# An antibody Fv against an archaeal winged helix protein

The binder covered a surface of helices, strands and loops on an archaeal winged helix DNA-binding domain-containing protein, a patch that mixes charged, polar and hydrophobic side chains. All structures and binding effects described here came from a prediction model, not from laboratory measurement.

Target sequence: MSTNQILDEIIKGTEKINSKVCSLNRSLLLALCYYFIDGIQFRELKTALNISDGNLSSNLRVLTKVDYLKEEETIMDKKKIKYFSITKSGKRELKKILNWMELINKLLEEDKNETEL

Starting Fv: VH: QVQLVQSGAEVKETGESLNISCKVSGNSLTFYQISWVRQMPGNGLEWMGRINPVSSGTNYRPSFQGHVTISADKSTSTAYLQWRSLKASDTAMYYCARFGVDFSRSYGEITAFDIWGQGTMVTVSS VL: EIVMTQSPLTLPVTPGAPASISCRSSQSVLAYDGLEDLDWYLQKPGQSPQLLIYLASNRDSGVPDRFSGSGSGTDFTLKISRVEAEDVGVYYCMQNLDDPDFGQGTRLEIK

A model of the two together, with the target as the first chain:
């Protein structure tokens, strides 16, 4: 793929990405929920992201509303445990974001190769 | 076994700089933060700020913003509390404390200062 | 910042008697996940603070069951059913919703 083709695909790719999830915190939330197959708790996410309770809850509500995350409950030792897991549609959106970032990385790799020549 | 080991007591004069340390050993938590807590002579506990040692992200109580700097060195698992210019009112005991999510301890339970350092006494004379 | 107000500030207790410490926050410490971000710490004479109770009512590992925490919203209580000599020290409540705030401390003393 030529450098001009890579640039063209990067620009076109911005139209395919859901702008509601293409932010640092929301993309990171999708990635964390993807990595933790069995789900991840609110407090774990809050500690990992080092953000306020209100900031985290607002982002999670957006992602659950668009069906990229699912809030679930289970009972362990008579305590309710709430956790978040990524949905099939969330995984597809995360892959779109990652593919778009990979195109940008390919552009940087093309620059290195041209410099060596 | 998790331990937080702090550097030794300091006797300083106003205007001097100081860097005290908190070394973390045996930590098994995936996500954790290190906080610094001040205790002035005869007074209660006061949270100063924290650091996420992975991201180096910090948060400060507004009254300490700009007066102290919190940093960490990942390679040595050590957090630092630094002053560029000490004041007599900085005379206090300083604790570091771990805050984190412990997946191994309980279901749905978490997040307190579960491990504390032994404290570093800082005495600042004018 | 949330103002945490403890009462009493000094609590003399006869050995074997119950003790109760109140903690009041200037605003709710209820987190989005429905848990109360309120902890209790004990600082024994000459020692670092140690965790007693987290999330309002859960005892940390190794804390005797004579200690109990309760409350919700803005009003919280730590109770000791039978005070022992080893319980002497200063008790702090702390909110930890976002950035922590400690109460002033309650000094428990044996009469």
């Amino acid at each position: 793929m030529s450098t001009n083709q890579i640039l063209d695909e990067i620009i076109k790719g911005t139209e395919k990405i859901n702008s509601k999830v293409c932010s640092l915190n929301r993309s990171l939330l999708l990635a964390l929920c993807y990595y933790f197959i069995d789900g991840i708790q609110f407090r774990e996410l809050k500690t990992a992201l080092n953000i306020s309770d209100g900031n985290l809850s607002s982002n999670l509500r957006v992602l659950t509303k668009v069906d990229y995350l699912k809030e679930e409950e289970t009972i362990m030792d008579k305590k309710k445990i709430k956790y978040f897991s990524i949905t099939k549609s969330g995984k597809r959106e995360l892959k779109k974001i990652l593919n778009w970032m990979e195109l940008i990385n390919k552009l940087l790799e093309e620059d290195k190769n041209e410099t060596e020549l | 076994q998790v331990q937080l080991v702090q550097s030794g007591a300091e006797v300083k004069e106003t205007g001097e700089s100081l860097n005290i340390s908190c070394k973390v050993s045996g930590n098994s938590l995936t996500f954790y933060q290190i906080s610094w807590v001040r205790q002035m002579p005869g007074n209660g506990l006061e949270w100063m700020g924290r650091i996420n040692p992975v991201s180096s992200g910090t948060n400060y109580r507004p009254s300490f913003q700009g007066h102290v700097t919190i940093s960490a060195d990942k390679s040595t698992s050590t957090a630092y509390l630094q002053w560029r210019s000490l004041k007599a009112s900085d005379t206090a005991m300083y604790y570091c404390a771990r805050f984190g999510v412990d997946f191994s301890r309980s279901y749905g339970e978490i997040t307190a200062f579960d491990i504390w350092g032994q404290g570093t006494m800082v005495t600042v004379s004018s | 910042e949330i103002v945490m107000t403890q009462s009493p500030l000094t609590l003399p207790v006869t050995p074997g008697a119950p003790a109760s410490i109140s903690c009041r926050s200037s605003q709710s410490v209820l987190a989005y996940d429905g848990l109360e971000d309120l902890d209790w710490y004990l600082q024994k004479p000459g020692q670092s603070p140690q965790l007693l109770i987290y999330l309002a009512s859960n005892r940390d590992s190794g804390v005797p069951d004579r200690f109990s925490g309760s409350g919700s919203g803005t009003d919280f209580t730590l109770k000791i059913s039978r005070v022992e000599a080893e319980d002497v020290g200063v008790y702090y409540c702390m909110q930890n919703l976002d950035d922590p705030d400690f109460g002033q401390g309650t000094r428990l003393e044996i009469k």

Numbering is sequential along each chain. Binder residues are labelled VH or VL, and unlabelled residues are the target's. Each trial mutated the baseline, the best design up to that point, and was compared with it.

## Trial 1

VH Y32L/F103Y/T111I with VL D33L was predicted to impair binding severely. VL D33 had lain against F42 and formed a salt bridge with the helix residue R43, which leucine cannot do. VH F103 had rested on E44, VH T111 on R43, and VH Y32 had grazed T47. The variant could not be placed reliably, so the lost charge was only a plausible cause.

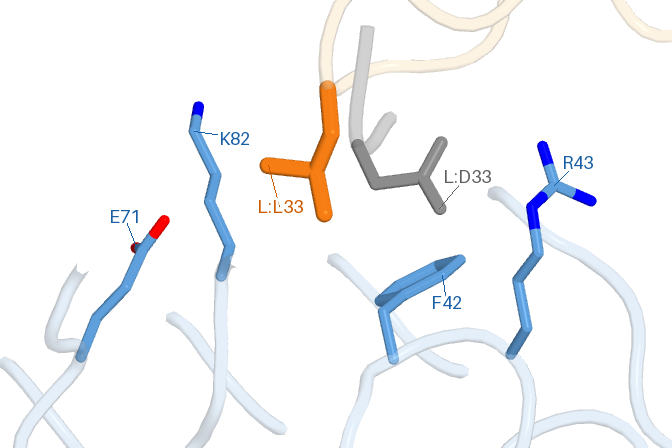
VL D33L overlaid on the baseline pose near F42, R43, E71 and K82, with the old side chain gray, the new one orange and target residues blue. Dashes in these pictures mark polar contacts in a single prediction; only those that persist from model to model count as bonds in the text.

## Trial 2

With VH Q33S/N52Y and VL D33Q, computed binding went down sharply. VH Q33 had hydrogen-bonded to N50 and the T47 backbone, a reach serine probably lacks, while VH N52 had only skirted T47 and A48. VL D33 again lost its charge beside R43. No dependable pose emerged to separate these effects.

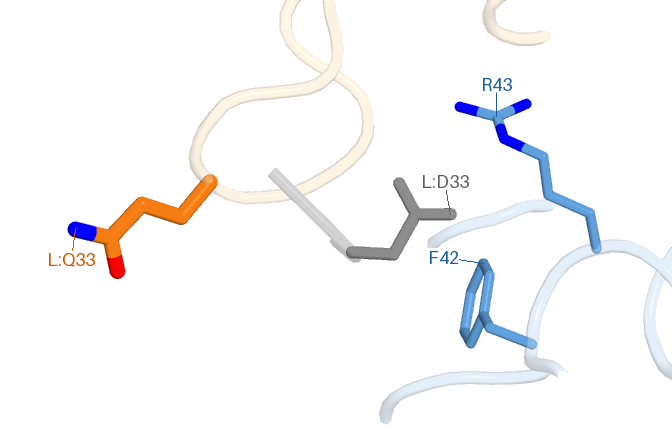
VL D33Q overlaid on the baseline pose beside F42 and R43.

## Trial 3

Predicted affinity fell steeply with VL Y32Q/L97K. VL Y32, in CDR-L1, had nestled against F42, S57 and R61, and VL L97 had lain against D53, its backbone bonded to K46. The new arrangement was uncertain, but losing the ring and bringing a positive charge near K46 could both have hurt.

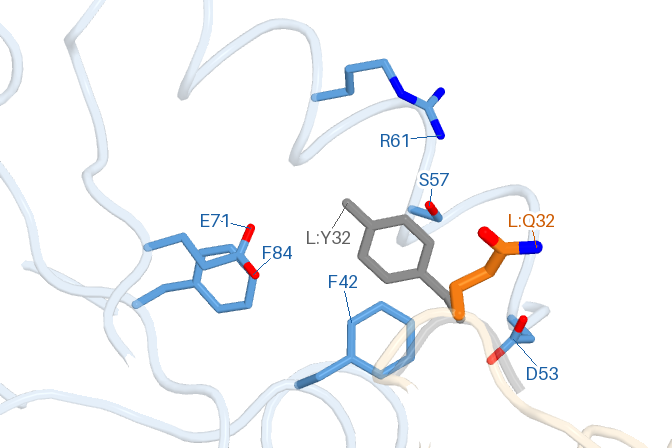
VL Y32Q with F42, D53, S57, R61, E71 and F84.

## Trial 4

VH Y107F with VL A31I/D37N/D98L was predicted to weaken binding greatly. VL D37 had been salt-bridged to R43 and VL D98 to K46, and both were neutralized. VH Y107, against M76 and I81, lost its hydroxyl, and VL A31 grew bulkier beside R43 and D53. The missing charges were natural suspects, though the model found no convincing complex.

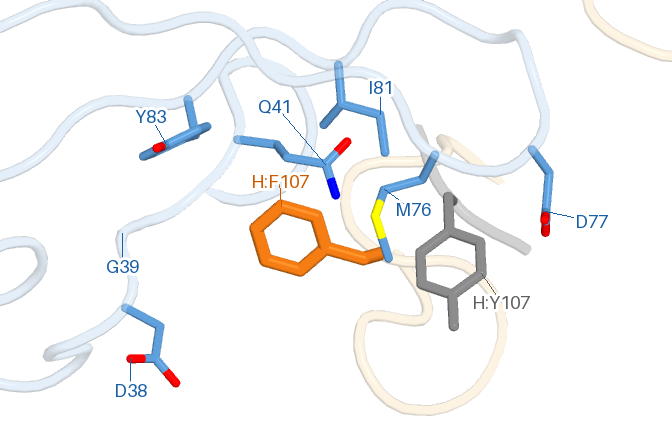
VH Y107F overlaid on the baseline pose near Q41, M76 and I81.

## Trial 5

VL N58Q/D98Q sent computed binding far down. VL N58, in CDR-L2, had hydrogen-bonded to K79. VL D98, in CDR-L3, had paired with K46, touched S52 and bonded to the D53 backbone. Glutamine is longer than either and uncharged, so it may have fitted poorly, but the pose was too doubtful to tell.

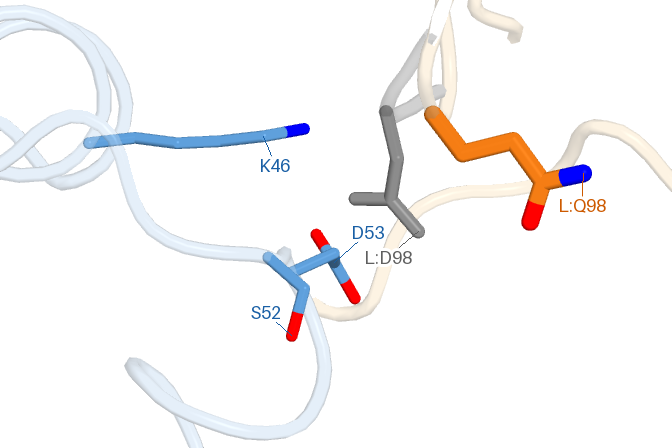
VL D98Q overlaid on the baseline pose with K46, S52 and D53.

## Trial 6

VH G57S with VL A31S was predicted to improve binding. The glycine, in CDR-H2, had merely brushed N50, and the alanine R43 and D53. Now VH S57 hydrogen-bonded to N50 and VL S31 to D53, suggesting that small hydroxyl side chains suited these close polar neighbours.

Elsewhere, VH F99 gained contact with T47, VL D98 lost its salt bridge with K46, and VL D37 came near the like-charged D53. Both serines entered the baseline, their individual shares unknown.

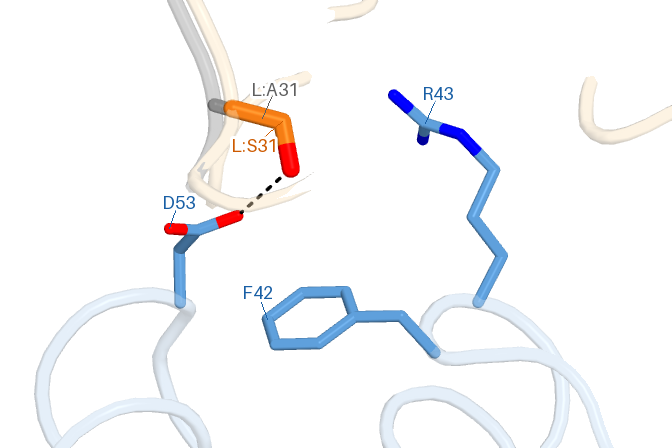
VL A31S with F42, R43 and D53.

## Trial 7

Predicted affinity fell heavily with VL S31Y/L35M/L55I. VL L35 had leaned on R43, and VL L55 had just reached it. Tyrosine replaced the serine bonded to D53 with a large ring that may have crowded the site, although no trustworthy structure confirmed this.

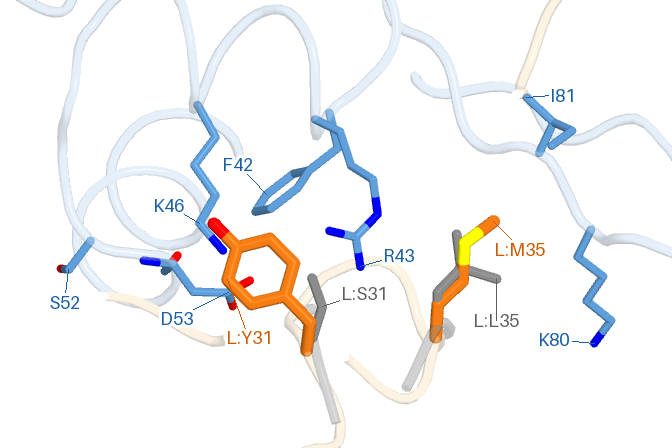
VL S31Y/L35M overlaid on the baseline pose near R43, D53, K80 and I81.

## Trial 8

VH F103N/S106Y with VL S31R/D37Q was predicted to impair binding badly. VH F103 had covered F36, I40 and E44, whereas VH S106 had no stable partner. Arginine at VL 31 might have paired with D53, but it also brought bulk and positive charge near R43, just as VL D37 lost its balancing acid. The binder's position was left unresolved.

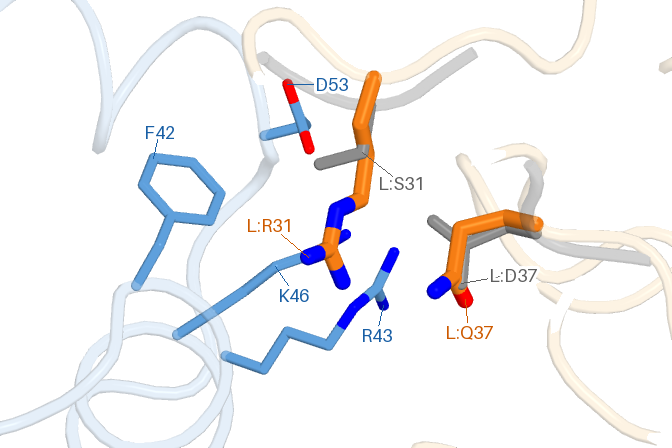
VL S31R/D37Q overlaid on the baseline pose with F42, R43, K46 and D53.

## Trial 9

For VH R50Y/Y107H with VL S31R, computed binding went down by a wide margin. The mutations replaced the hydrogen-bond partners of N50 (VH R50) and D53 (VL S31), and set a more polar ring by M76 and I81. Without a credible pose, no single change could be blamed.

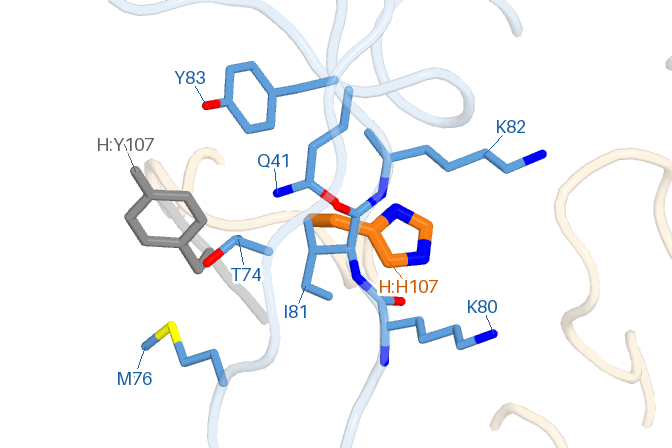
VH Y107H overlaid on the baseline pose near Q41, M76 and I81.

## Trial 10

VL Y32L/D98K was predicted to weaken binding drastically. VL Y32 had contacted F42 and S57 and hydrogen-bonded to E71, a bond leucine cannot make. VL D98 had lain by S52 and the D53 backbone, and lysine there might have repelled K46. The model could not settle on a placement.

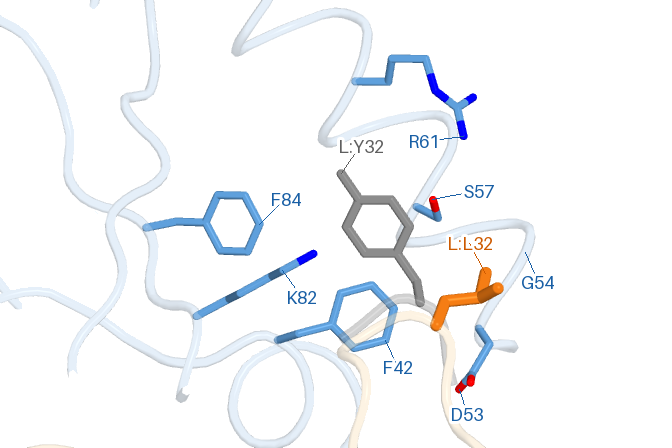
VL Y32L with F42, D53, S57, R61 and K82.

## Trial 11

Predicted affinity fell with VH T111I and VL L97I. Isoleucine at VH 111 still lay against R43. At VL 97 it kept the backbone bond to K46 but lost contact with D53, perhaps because it branches closer to the backbone than leucine. VL D37 no longer sat near D53, but any relief from repulsion was evidently insufficient.

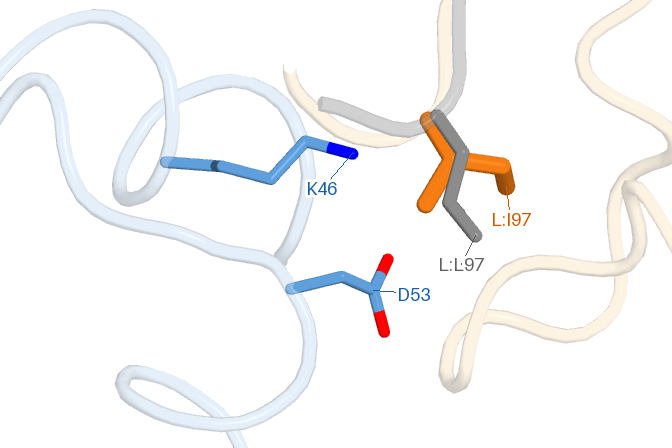
VL L97I with K46 and D53.

## Trial 12

VH Y107G/G108I/T111S, all in CDR-H3, was predicted to strengthen binding. Removing the tyrosine gave up its packing against M76 and I81, leaving a light touch on M76. Meanwhile VH 108, previously just near Q41, now rested against K79, whose long hydrocarbon stem can suit isoleucine. VH S111 made less contact with R43 than threonine had, and VH E109 settled against Q41.

Moving the bulk one position along may have seated the loop better. All three mutations joined the baseline.

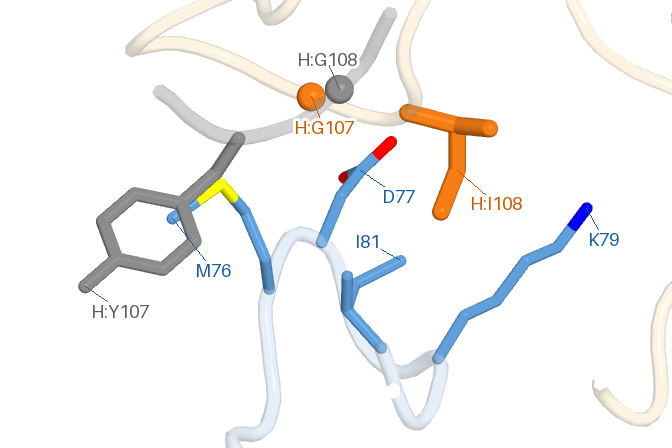
VH Y107G/G108I near M76, D77, K79 and I81, with the old binder overlaid on the new pose.

## Trial 13

With VL S31N/N58L, predicted affinity dropped a long way. VL N58 had by then been only marginally in contact with K79, while VL S31 still bonded to D53. Asparagine can hydrogen-bond too, so its extra size may have mattered, but the complex was too uncertain to rule out the leucine.

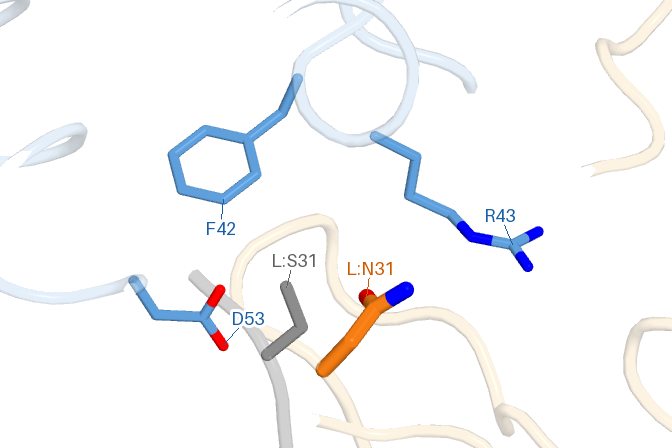
VL S31N with F42, R43 and D53.

## Trial 14

VH N52D/N59Y with VL Y32S/D98Q was predicted to impair binding. VH D52 lost the bond to the A48 backbone, possibly because aspartate lacks asparagine's donor group. VH Y59 kept the bond to N50 and added packing. VL S32 retained F42 and its backbone bonds to D53 and K82, and gained a side-chain bond to D53, but lost S57 and E71. VL Q98 let go of S52 and D53.

VH Q33 also lost T47, and VH S57 its backbone bond to N50. New CDR-H3 contacts with Q41 and E44 apparently did not compensate.

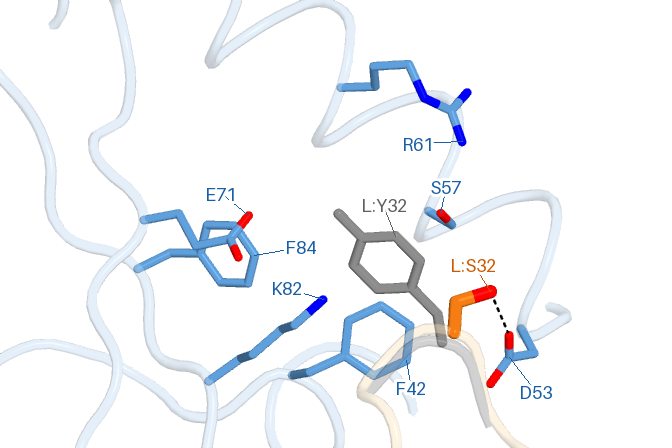
VL Y32S with F42, D53, S57, E71 and K82.

## Trial 15

Computed binding went up with VH S106V/I108L/E109G and VL L35F. VH 108 shifted from K79 to I81, a natural hydrophobic partner for leucine, and VH 106, previously unengaged, grazed M76. VH G109 gave up a salt bridge with R43 and most contact with Q41. VL F35 traded packing against R43 for glancing contacts with R43, K79, K80 and I81.

The VH G107 backbone now bonded to Q41, and VL D37 gained a salt bridge with K46. These gains may have outweighed the losses, and all four mutations were kept.

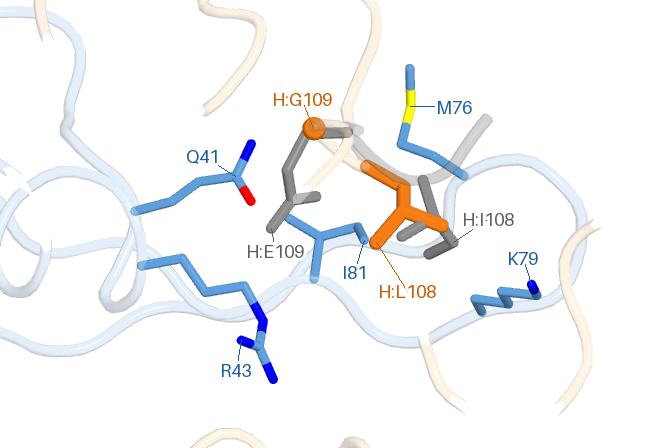
VH I108L/E109G with Q41, R43, M76, K79 and I81.

## The best design

The design from trial 15 was the best overall, carrying VH G57S/S106V/Y107G/G108L/E109G/T111S and VL A31S/L35F. Its predicted binding was far stronger than the starting design's, with moderate confidence in the modelled interface.

Final Fv: VH: QVQLVQSGAEVKETGESLNISCKVSGNSLTFYQISWVRQMPGNGLEWMGRINPVSSSTNYRPSFQGHVTISADKSTSTAYLQWRSLKASDTAMYYCARFGVDFSRVGLGISAFDIWGQGTMVTVSS VL: EIVMTQSPLTLPVTPGAPASISCRSSQSVLSYDGFEDLDWYLQKPGQSPQLLIYLASNRDSGVPDRFSGSGSGTDFTLKISRVEAEDVGVYYCMQNLDDPDFGQGTRLEIK

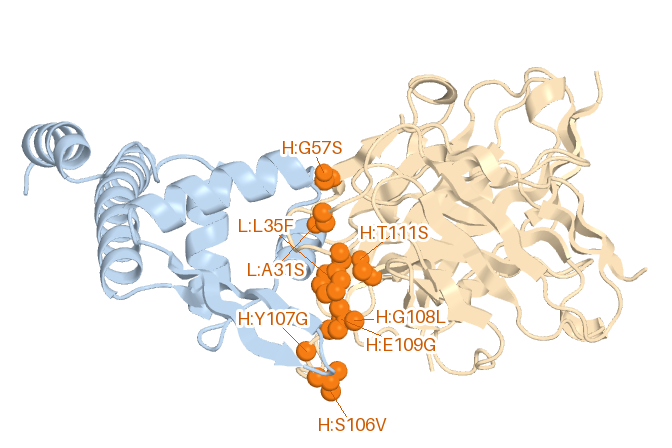
The final complex, with the target pale blue, the binder pale orange and side chains that differ from the start as orange spheres.

## What this target wants from a binder

The predictions favored acids facing the basic helix residues: VL D33 and VL D37 at R43, with VL D37 also reaching K46. They favored hydrogen-bonding side chains around T47, A48 and N50, supplied by VH Q33, VH R50, VH N52, VH S57 and VH N59. Near D53, the preferred set was a small serine at VL 31, leucine at VL 97 and aspartate at VL 98.

Aromatic rings covered the hydrophobic spots, with VH F31 and VH F103 at F36 and VL Y32 at F42. In CDR-H3, the favored combination put leucine at VH 108 against I81, glycines on either side, and serine at VH 111 bonded to R43.

The predictions argued against removing the acid at VL 33, 37 or 98, enlarging the serine at VL 31, replacing VL Y32 or VL N58, and placing isoleucine at VH 111. Every trial combined mutations, so these preferences remain inferences about each position.